# A nanobody against an antibiotic biosynthesis monooxygenase

The starting design was a 126-residue nanobody (VHH) directed at an antibiotic biosynthesis monooxygenase from the Terrabacteria group. All structures and binding effects described here are model predictions, not experimental findings.

Target sequence: MYGLHGRIVATPGGGDALVALLLEGADGLADMESCRLYVISRDLKDPDAAWITEVWTDRAAHDASLKDERVREVIRRARPLIASMSDSMELVPVGGKGL

Starting nanobody: QVQLVESGGGLVQAGGSLRLSCAVSGRTVSDYSMGWFRQAPGKEREFVAGIRKSDGRTYVADSAKGRFTISRDNAKNSVYLQMDSLKPEDTALYYCAATRFDLNRNLFNDLWIDYWGQGTQVTVSS

Folding the sequences together gives this model.
């Protein structure tokens, strides 16, 4: 399995709009079996920051998703709402509840 | 305001080496994650190598792993791609790219790039 975990900071005051858009993107993944987990979380210390936690069957499945036009359209709409991306990690999930 | 100017492309025989340079103007190179992409005729533009702004960690695509090395020189405000053991399939137009985002390997894609250079041609003859 292939995991991603990272923090996205919206433009000032844009946290709610960013989260709504990320959730719309997550809904578009619902029929993509290769995506095992896609969780959007608010940062308790910063209302404009969100965390995204992803688990994919493998890295190739994640890379293929970035060519999907539904995913690309969400990214195009999200990009102007994003001030920074930080704390990105690539992970090897080894198990756990919910997977 | 930010400009990326590539140089160092050319014709080289298979097995040879080239060093591509990307001069950054208008901003400090360390304000960006920097990368190299390439596009061969009739193919999609693809990621080759990247260097993350926050810690200088480098990433290289599987097709170039062990052969290409990306580096950053803050004093010269430049990024380099050292290309060794070149193959004919490395023939492409090579683009320097910059993003304000601190991206990991698999997030280096065209949608996150803020600035592109004009490209420099690399041709590898057999």
């Amino acid at each position: 399995m292939y995991g991603l975990h990272g923090r996205i900071v919206a433009t000032p005051g844009g946290g709610d709009a960013l989260v709504a858009l990320l959730l719309e993107g997550a809904d578009g993944l619902a029929d993509m079996e290769s995506c095992r987990l896609y969780v959007i979380s608010r940062d308790l210390k910063d209302p404009d920051a969100a965390w995204i936690t992803e688990v994919w069957t493998d890295r190739a499945a994640h890379d293929a998703s970035l060519k999907d036009e539904r995913v690309r359209e969400v990214i195009r709409r999200a990009r102007p709402l994003i001030a920074s991306m930080s704390d990105s990690m690539e992970l090897v999930p080894v198990g756990g509840k919910g997977l | 305001q930010v400009q990326l100017v590539e140089s160092g492309g050319g014709l080289v025989q298979a097995g040879g080496s080239l060093r591509l340079s990307c001069a950054v103007s208008g901003r400090t190179v360390s304000d960006y994650s920097m990368g190299w992409f390439r596009q061969a005729p009739g193919k999609e533009r693809e990621f080759v190598a990247g260097i993350r702004k926050s810690d200088g960690r480098t990433y290289v695509a599987d097709s170039a792993k062990g052969r290409f090395t990306i580096s950053r020189d803050n004093a010269k405000n430049s990024v380099y791609l050292q290309m060794d053991s070149l193959k004919p399939e490395d023939t492409a137009l090579y683009y320097c790219a910059a993003t304000r985002f601190d991206l990991n390997r698999n997030l280096f894609n065209d949608l996150w790039i803020d600035y592109w250079g004009q490209g420099t041609q690399v041709t590898v003859s057999s």

Residues are numbered sequentially along each chain, not by an antibody scheme. The nanobody sat on the target through its CDR3 loop. Its F101, L103 and W112 gathered around target M85, whose backbone formed a hydrogen bond with that of nanobody D102. Further along the loop, D110 and D114 made salt bridges to R72 and R79 on a target helix. Each new design was made from the best design so far and compared with it.

## CDR3 along the target's M85–E90 stretch

Against the target, R100W/D102T/R105V made for a far worse predicted binder. The nanobody lost its hydrogen bonds from R100 to the backbone of target R79 and from D102 to target M85, and neither W100 nor V105 found a steady partner. Both arginines had sat near like charges, but any relief from removing them was apparently outweighed.

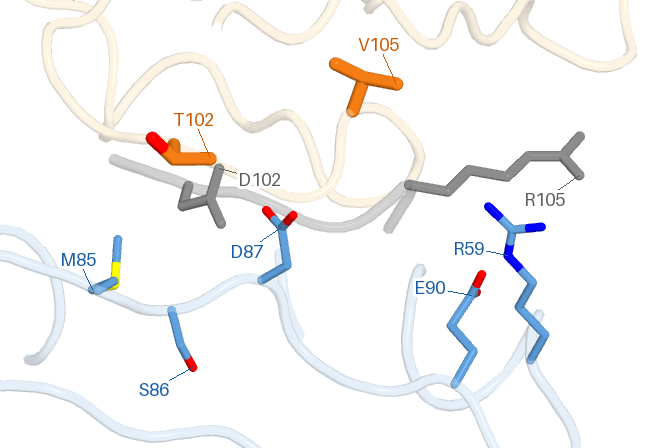
D102T and R105V near target R59, M85, D87 and E90, with old side chains in gray, new ones in orange and target residues in blue. Each close-up shows one of several predicted models, with close polar atoms joined by dashes; the text counts only contacts that most of the models share.

With N104I, predicted binding improved. The asparagine had rested against target E90, whereas the isoleucine made a backbone hydrogen bond to target D87, and neighboring R105 gained a salt bridge with E90. Since the new bond used the backbone, isoleucine probably helped by changing how the loop lay. N104I was carried forward.

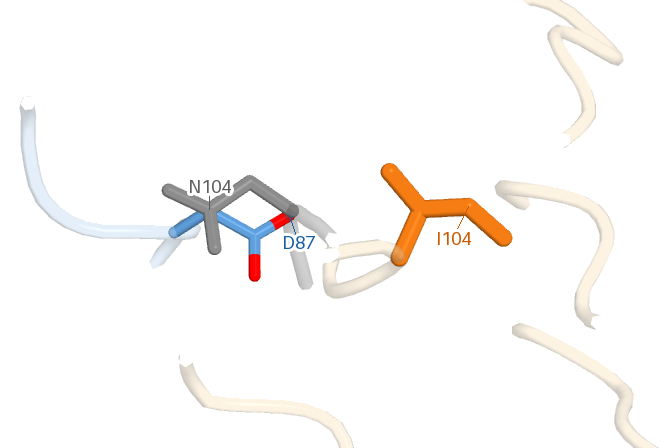
N104I beside target D87, with the old binder laid onto the new pose.

The L103F substitution reduced predicted affinity. Phenylalanine met the same target residues as leucine, M85, S86 and D87, but nanobody N106 lost its hold on target D87, S88 and E90. The larger ring may have displaced the adjoining part of the loop, and leucine stayed.

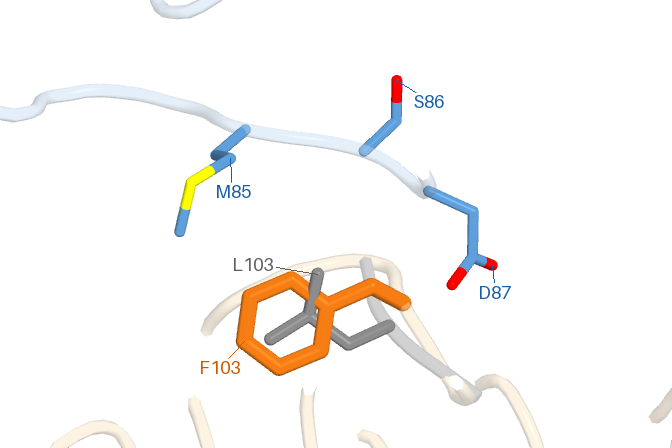
L103F beside target M85, S86 and D87.

Here is what L103N/L107N/W112Q did to this binder: it lowered predicted affinity sharply. All three replacements traded hydrophobic side chains for polar amides. Position 103 left target M85, position 107 lost its backbone bond to target D87, and Q112 kept only M85 from the tryptophan's broad footprint. Lost nonpolar contact was a likely cause, though no single replacement could be blamed.

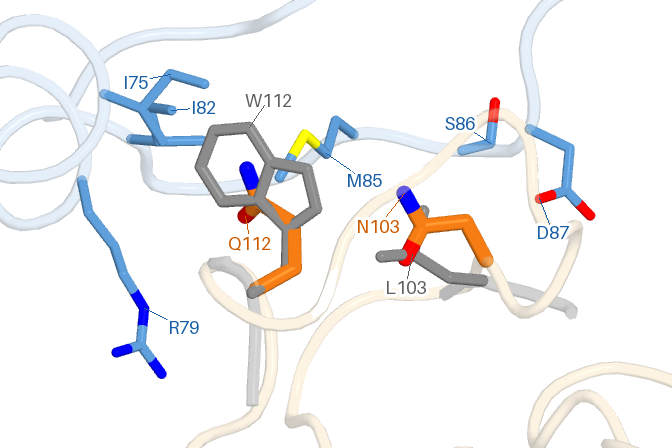
W112Q and L103N with target I75, R79, I82, M85, S86 and D87.

## The R72–R79 helix and the neighboring strand

With R105Y/L111W/D114W, the modelled complex seemed far more loosely bound. No reliable placement emerged, so the new contacts could not be read. The replacements had removed the charges that paired with target E90 and R79, and put a bulky ring where leucine had fitted against target R72 and I75.

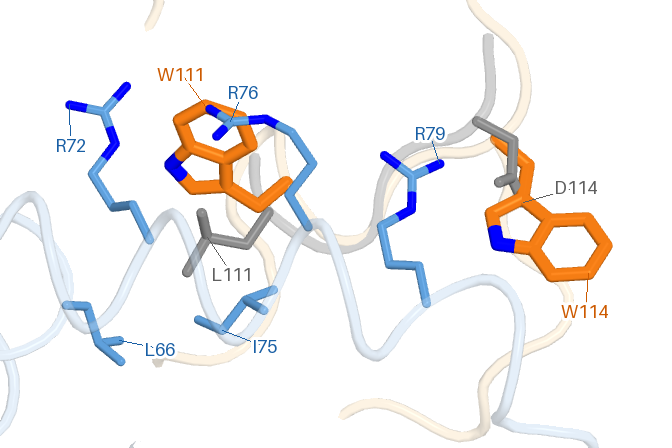
L111W and D114W with target L66, R72, I75, R76 and R79.

R100W/F108Y/L111F was predicted to leave the binder holding the target much less tightly. F111 still lay against target R72 and I75, but W100 and Y108 only grazed the surface. The hydrogen bonds linking nanobody positions 100, 111 and 113 to target R79 all disappeared, suggesting that the larger side chains had unsettled that anchor.

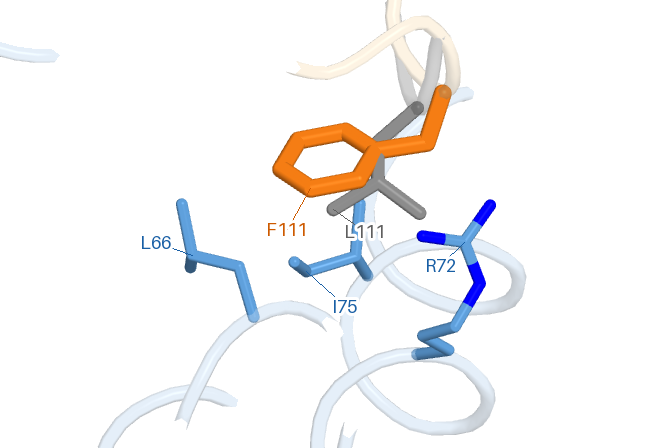
L111F beside target L66, R72 and I75.

Against the target, D102E/L103Q/I104A made for a much poorer binder in the model. All three new residues made only glancing contact, and the backbone bonds to target M85 and D87 at positions 102 and 104 were gone. Nanobody R105 and N106 also lost hydrogen bonds, as though the whole segment had loosened.

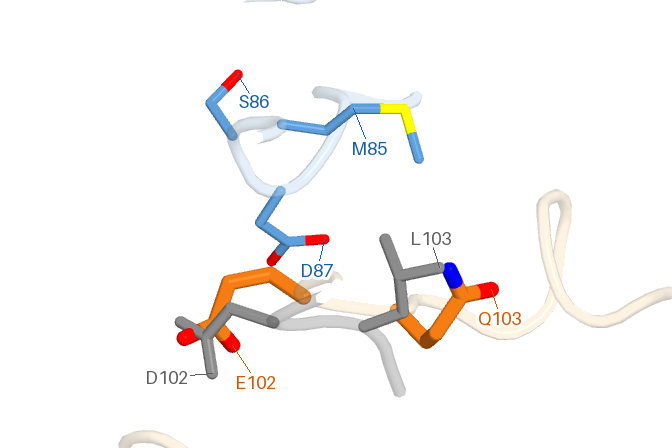
L103Q and D102E beside target M85, S86 and D87.

## The sheet around target L4 and M85

With N106A/L107Y/W112L, computed binding improved. Positions 106 and 107 gave up their hydrogen bonds around target D87. Instead, A106 settled against target L4, while Y107 reached L4, M85 and S88 and hydrogen-bonded to E54, a mixed site that suits a ring with a polar tip. L112 retained only target M85, and nanobody framework residue D62 gained a salt bridge with target R59. The individual contributions were not separated, and all three replacements were carried forward.

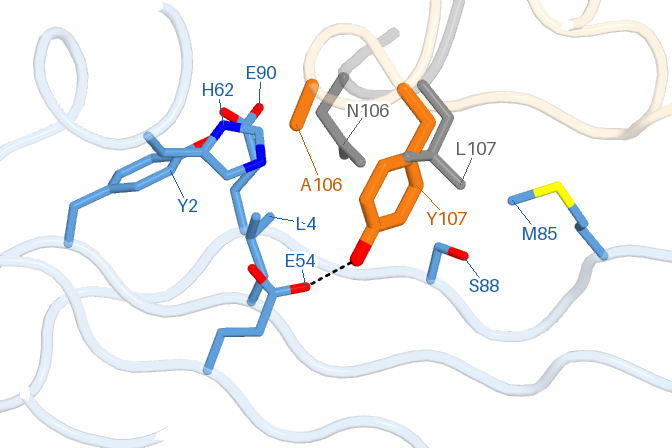
N106A and L107Y among target Y2, L4, E54, H62, M85, S88 and E90.

The F101N/D102Y/A106T substitutions greatly reduced predicted affinity. Phenylalanine had covered target I82, S84 and M85, but asparagine kept only S84, and T106 lost target L4. Although Y102 leaned on target M85, the pose shifted and the salt bridge from nanobody D62 broke. Giving up two nonpolar contact points plausibly cost more than the tyrosine returned.

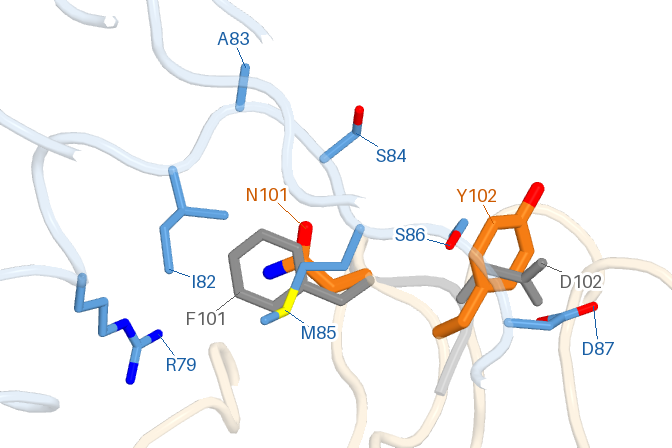
F101N and D102Y along target R79 and I82 through D87.

In the model, Y107W/L111S/L112H lowered this binder's affinity steeply. W107 reached target I8 and I52 but lost the tyrosine's hydrogen bond to E54. H112 stayed on target M85, while the small S111 kept only I75 of the leucine's contacts along the target helix. New contacts elsewhere evidently did not compensate.

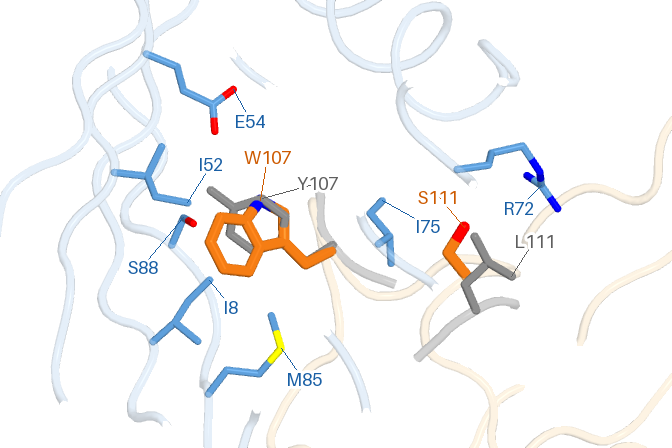
Y107W and L111S with target I8, I52, E54, R72, I75, M85 and S88.

## CDR1 and the edges of the interface

With T28S, the modelled complex seemed about as tightly bound. Neither threonine nor serine at this CDR1 position touched the target steadily, so removing a methyl group had little to act on. The best design so far stayed as it was.

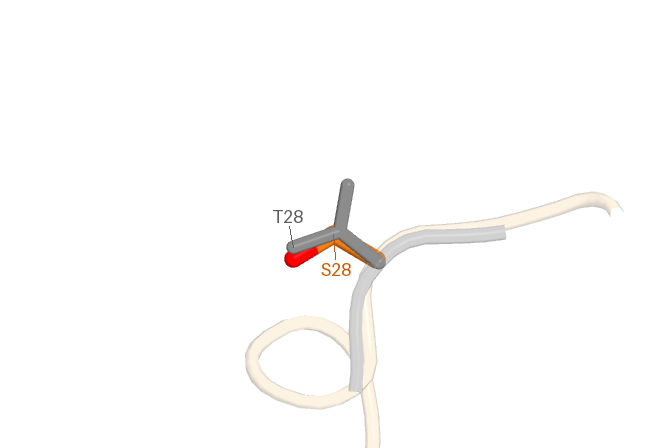
T28S, with no target residue close enough to be drawn.

Y32F was expected to leave the binder holding the target about as tightly. This CDR1 ring had no steady target contact with or without its hydroxyl. Nanobody R100 lost a hydrogen bond to the backbone of target I82 at no evident cost, and the replacement was not kept.

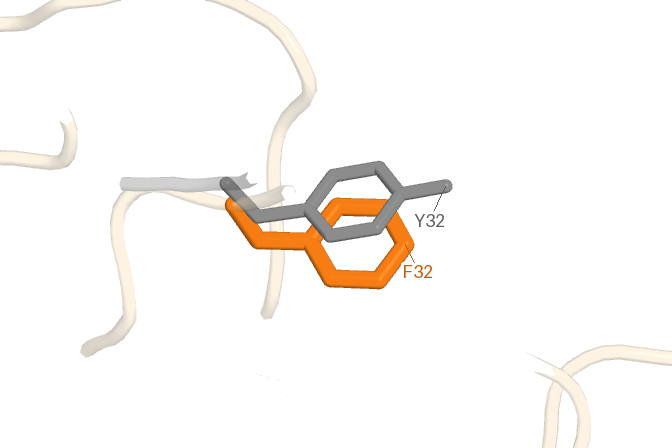
Y32F, with no target residue near enough to appear.

Against the target, T28S/T99S/N109I made for a better predicted binder. Asparagine 109 had only brushed target L66, whereas isoleucine rested against it, pairing two hydrophobic side chains. Nanobody R52 in CDR2 also gained a hydrogen bond to the backbone of target S88, though some contacts elsewhere lapsed. Neither serine touched the target steadily and T28S alone had been neutral, so N109I was the likeliest contributor, but an indirect effect of T99S remained possible. All three were carried forward.

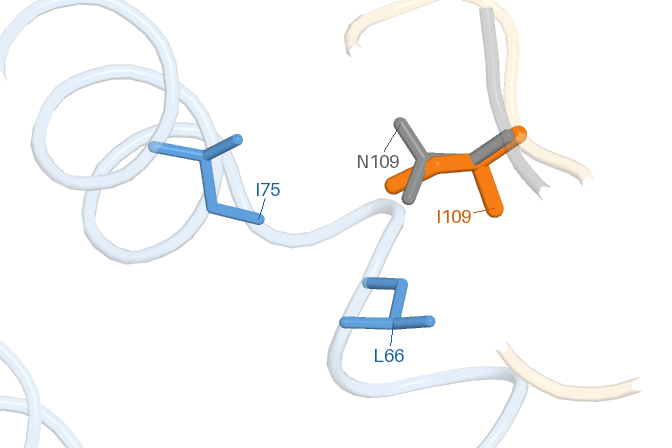
N109I beside target L66 and I75.

## CDR3 between the helices and the sheet

With L112W, predicted binding held roughly steady. The restored tryptophan added target I75, R79 and I82 to the leucine's contact with M85, but nanobody Y107 lost M85. A wider footprint thus brought no clear gain, and leucine stayed.

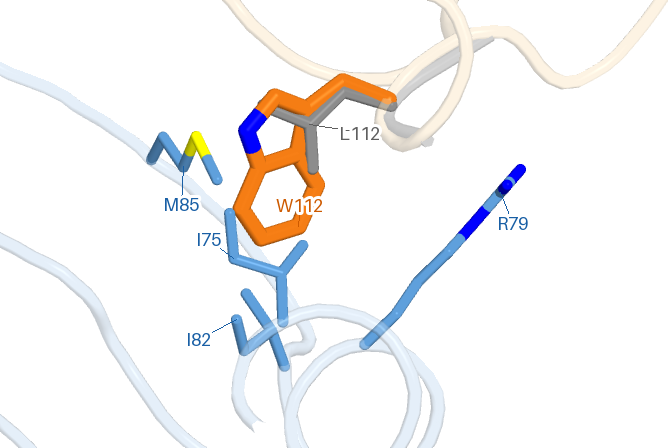
L112W among target I75, R79, I82 and M85.

The A106G/L112V/I113W substitutions reduced computed affinity substantially. Glycine lacked the methyl group that had met target L4, and the shorter valine no longer reached target M85. W113 kept the backbone bond to target R79 without adding a contact. The two lost hydrophobic contacts offered a plausible explanation.

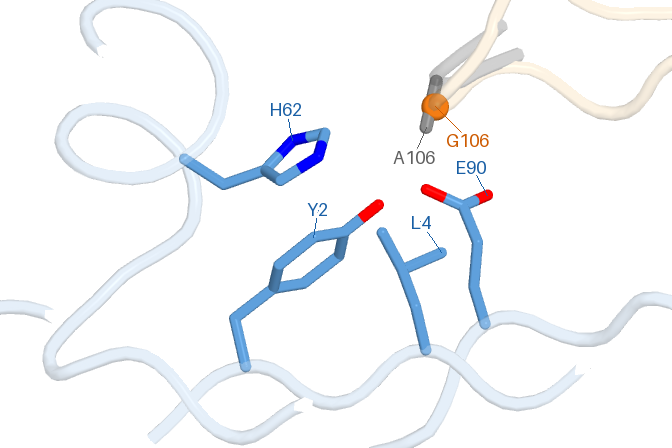
A106G near target Y2, L4, H62 and E90.

Here is what D102R/I109S/D114L did in the model: it lowered affinity markedly. S109 only skimmed target L66, and L114 could not replace the aspartate's salt bridge with target R79. R102 remained as peripheral as the aspartate had become. Losing a hydrophobic contact and a charge pair together probably explained the drop.

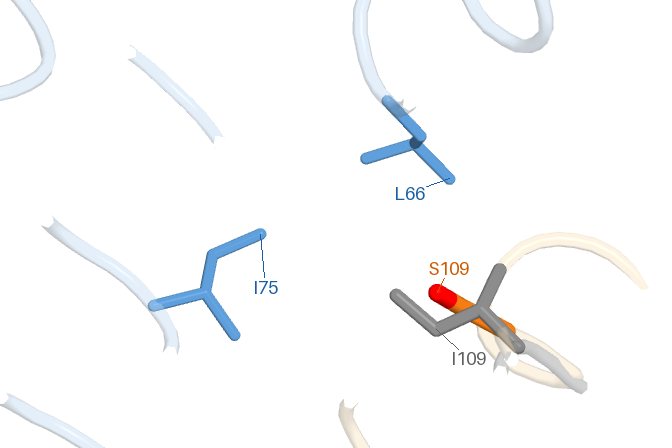
I109S beside target L66 and I75.

With A106L, the modelled complex seemed far more loosely bound. Leucine kept target L4 and added Y2 and H62, yet the nanobody lost the contacts of I104 with target M89, R105 with Y2 and I109 with L66. The larger side chain probably propped its neighbors away from the surface, and alanine stayed.

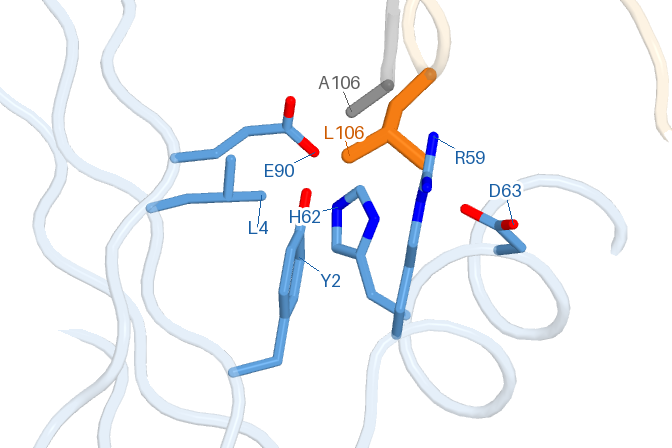
A106L among target Y2, L4, R59, H62, D63 and E90.

## The resulting interface

The best design overall carried T28S/T99S/N104I/N106A/L107Y/N109I/W112L. It was predicted to bind far better than the starting nanobody, with a confidently modelled interface.

Final nanobody: QVQLVESGGGLVQAGGSLRLSCAVSGRSVSDYSMGWFRQAPGKEREFVAGIRKSDGRTYVADSAKGRFTISRDNAKNSVYLQMDSLKPEDTALYYCAASRFDLIRAYFIDLLIDYWGQGTQVTVSS

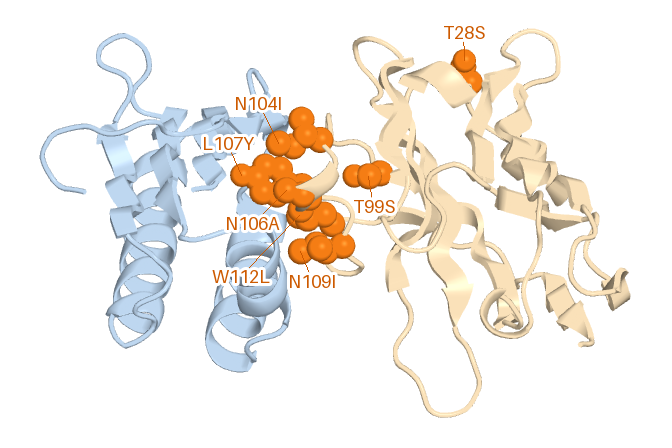
The whole final complex, with the target in pale blue, the binder in pale orange and side chains that differ from the start as orange spheres.

The predictions favored a CDR3 that laid well-fitted hydrophobic side chains across the target's sheet and helices. Around target M85, that meant F101, Y107 and either leucine or tryptophan at 112, with leucine preferred over phenylalanine at 103. Nanobody I104 lay against target S88 and M89, a small A106 against L4, I109 against L66, and L111 against R72 and I75.

The favored design also matched the surrounding charges. Nanobody D110 and D114 paired with target R72 and R79, R105 with target D63 and E90, and framework D62 with target R59. The backbone at nanobody positions 111 and 113 hydrogen-bonded to target R79.

The predictions argued most directly against extra bulk at 103 and 106. Designs that made the hydrophobic positions polar, put large rings at 100 or 111, or removed the charge at 105 or 114 also fared poorly, although those replacements always came in combinations. Conservative changes in CDR1 made little predicted difference.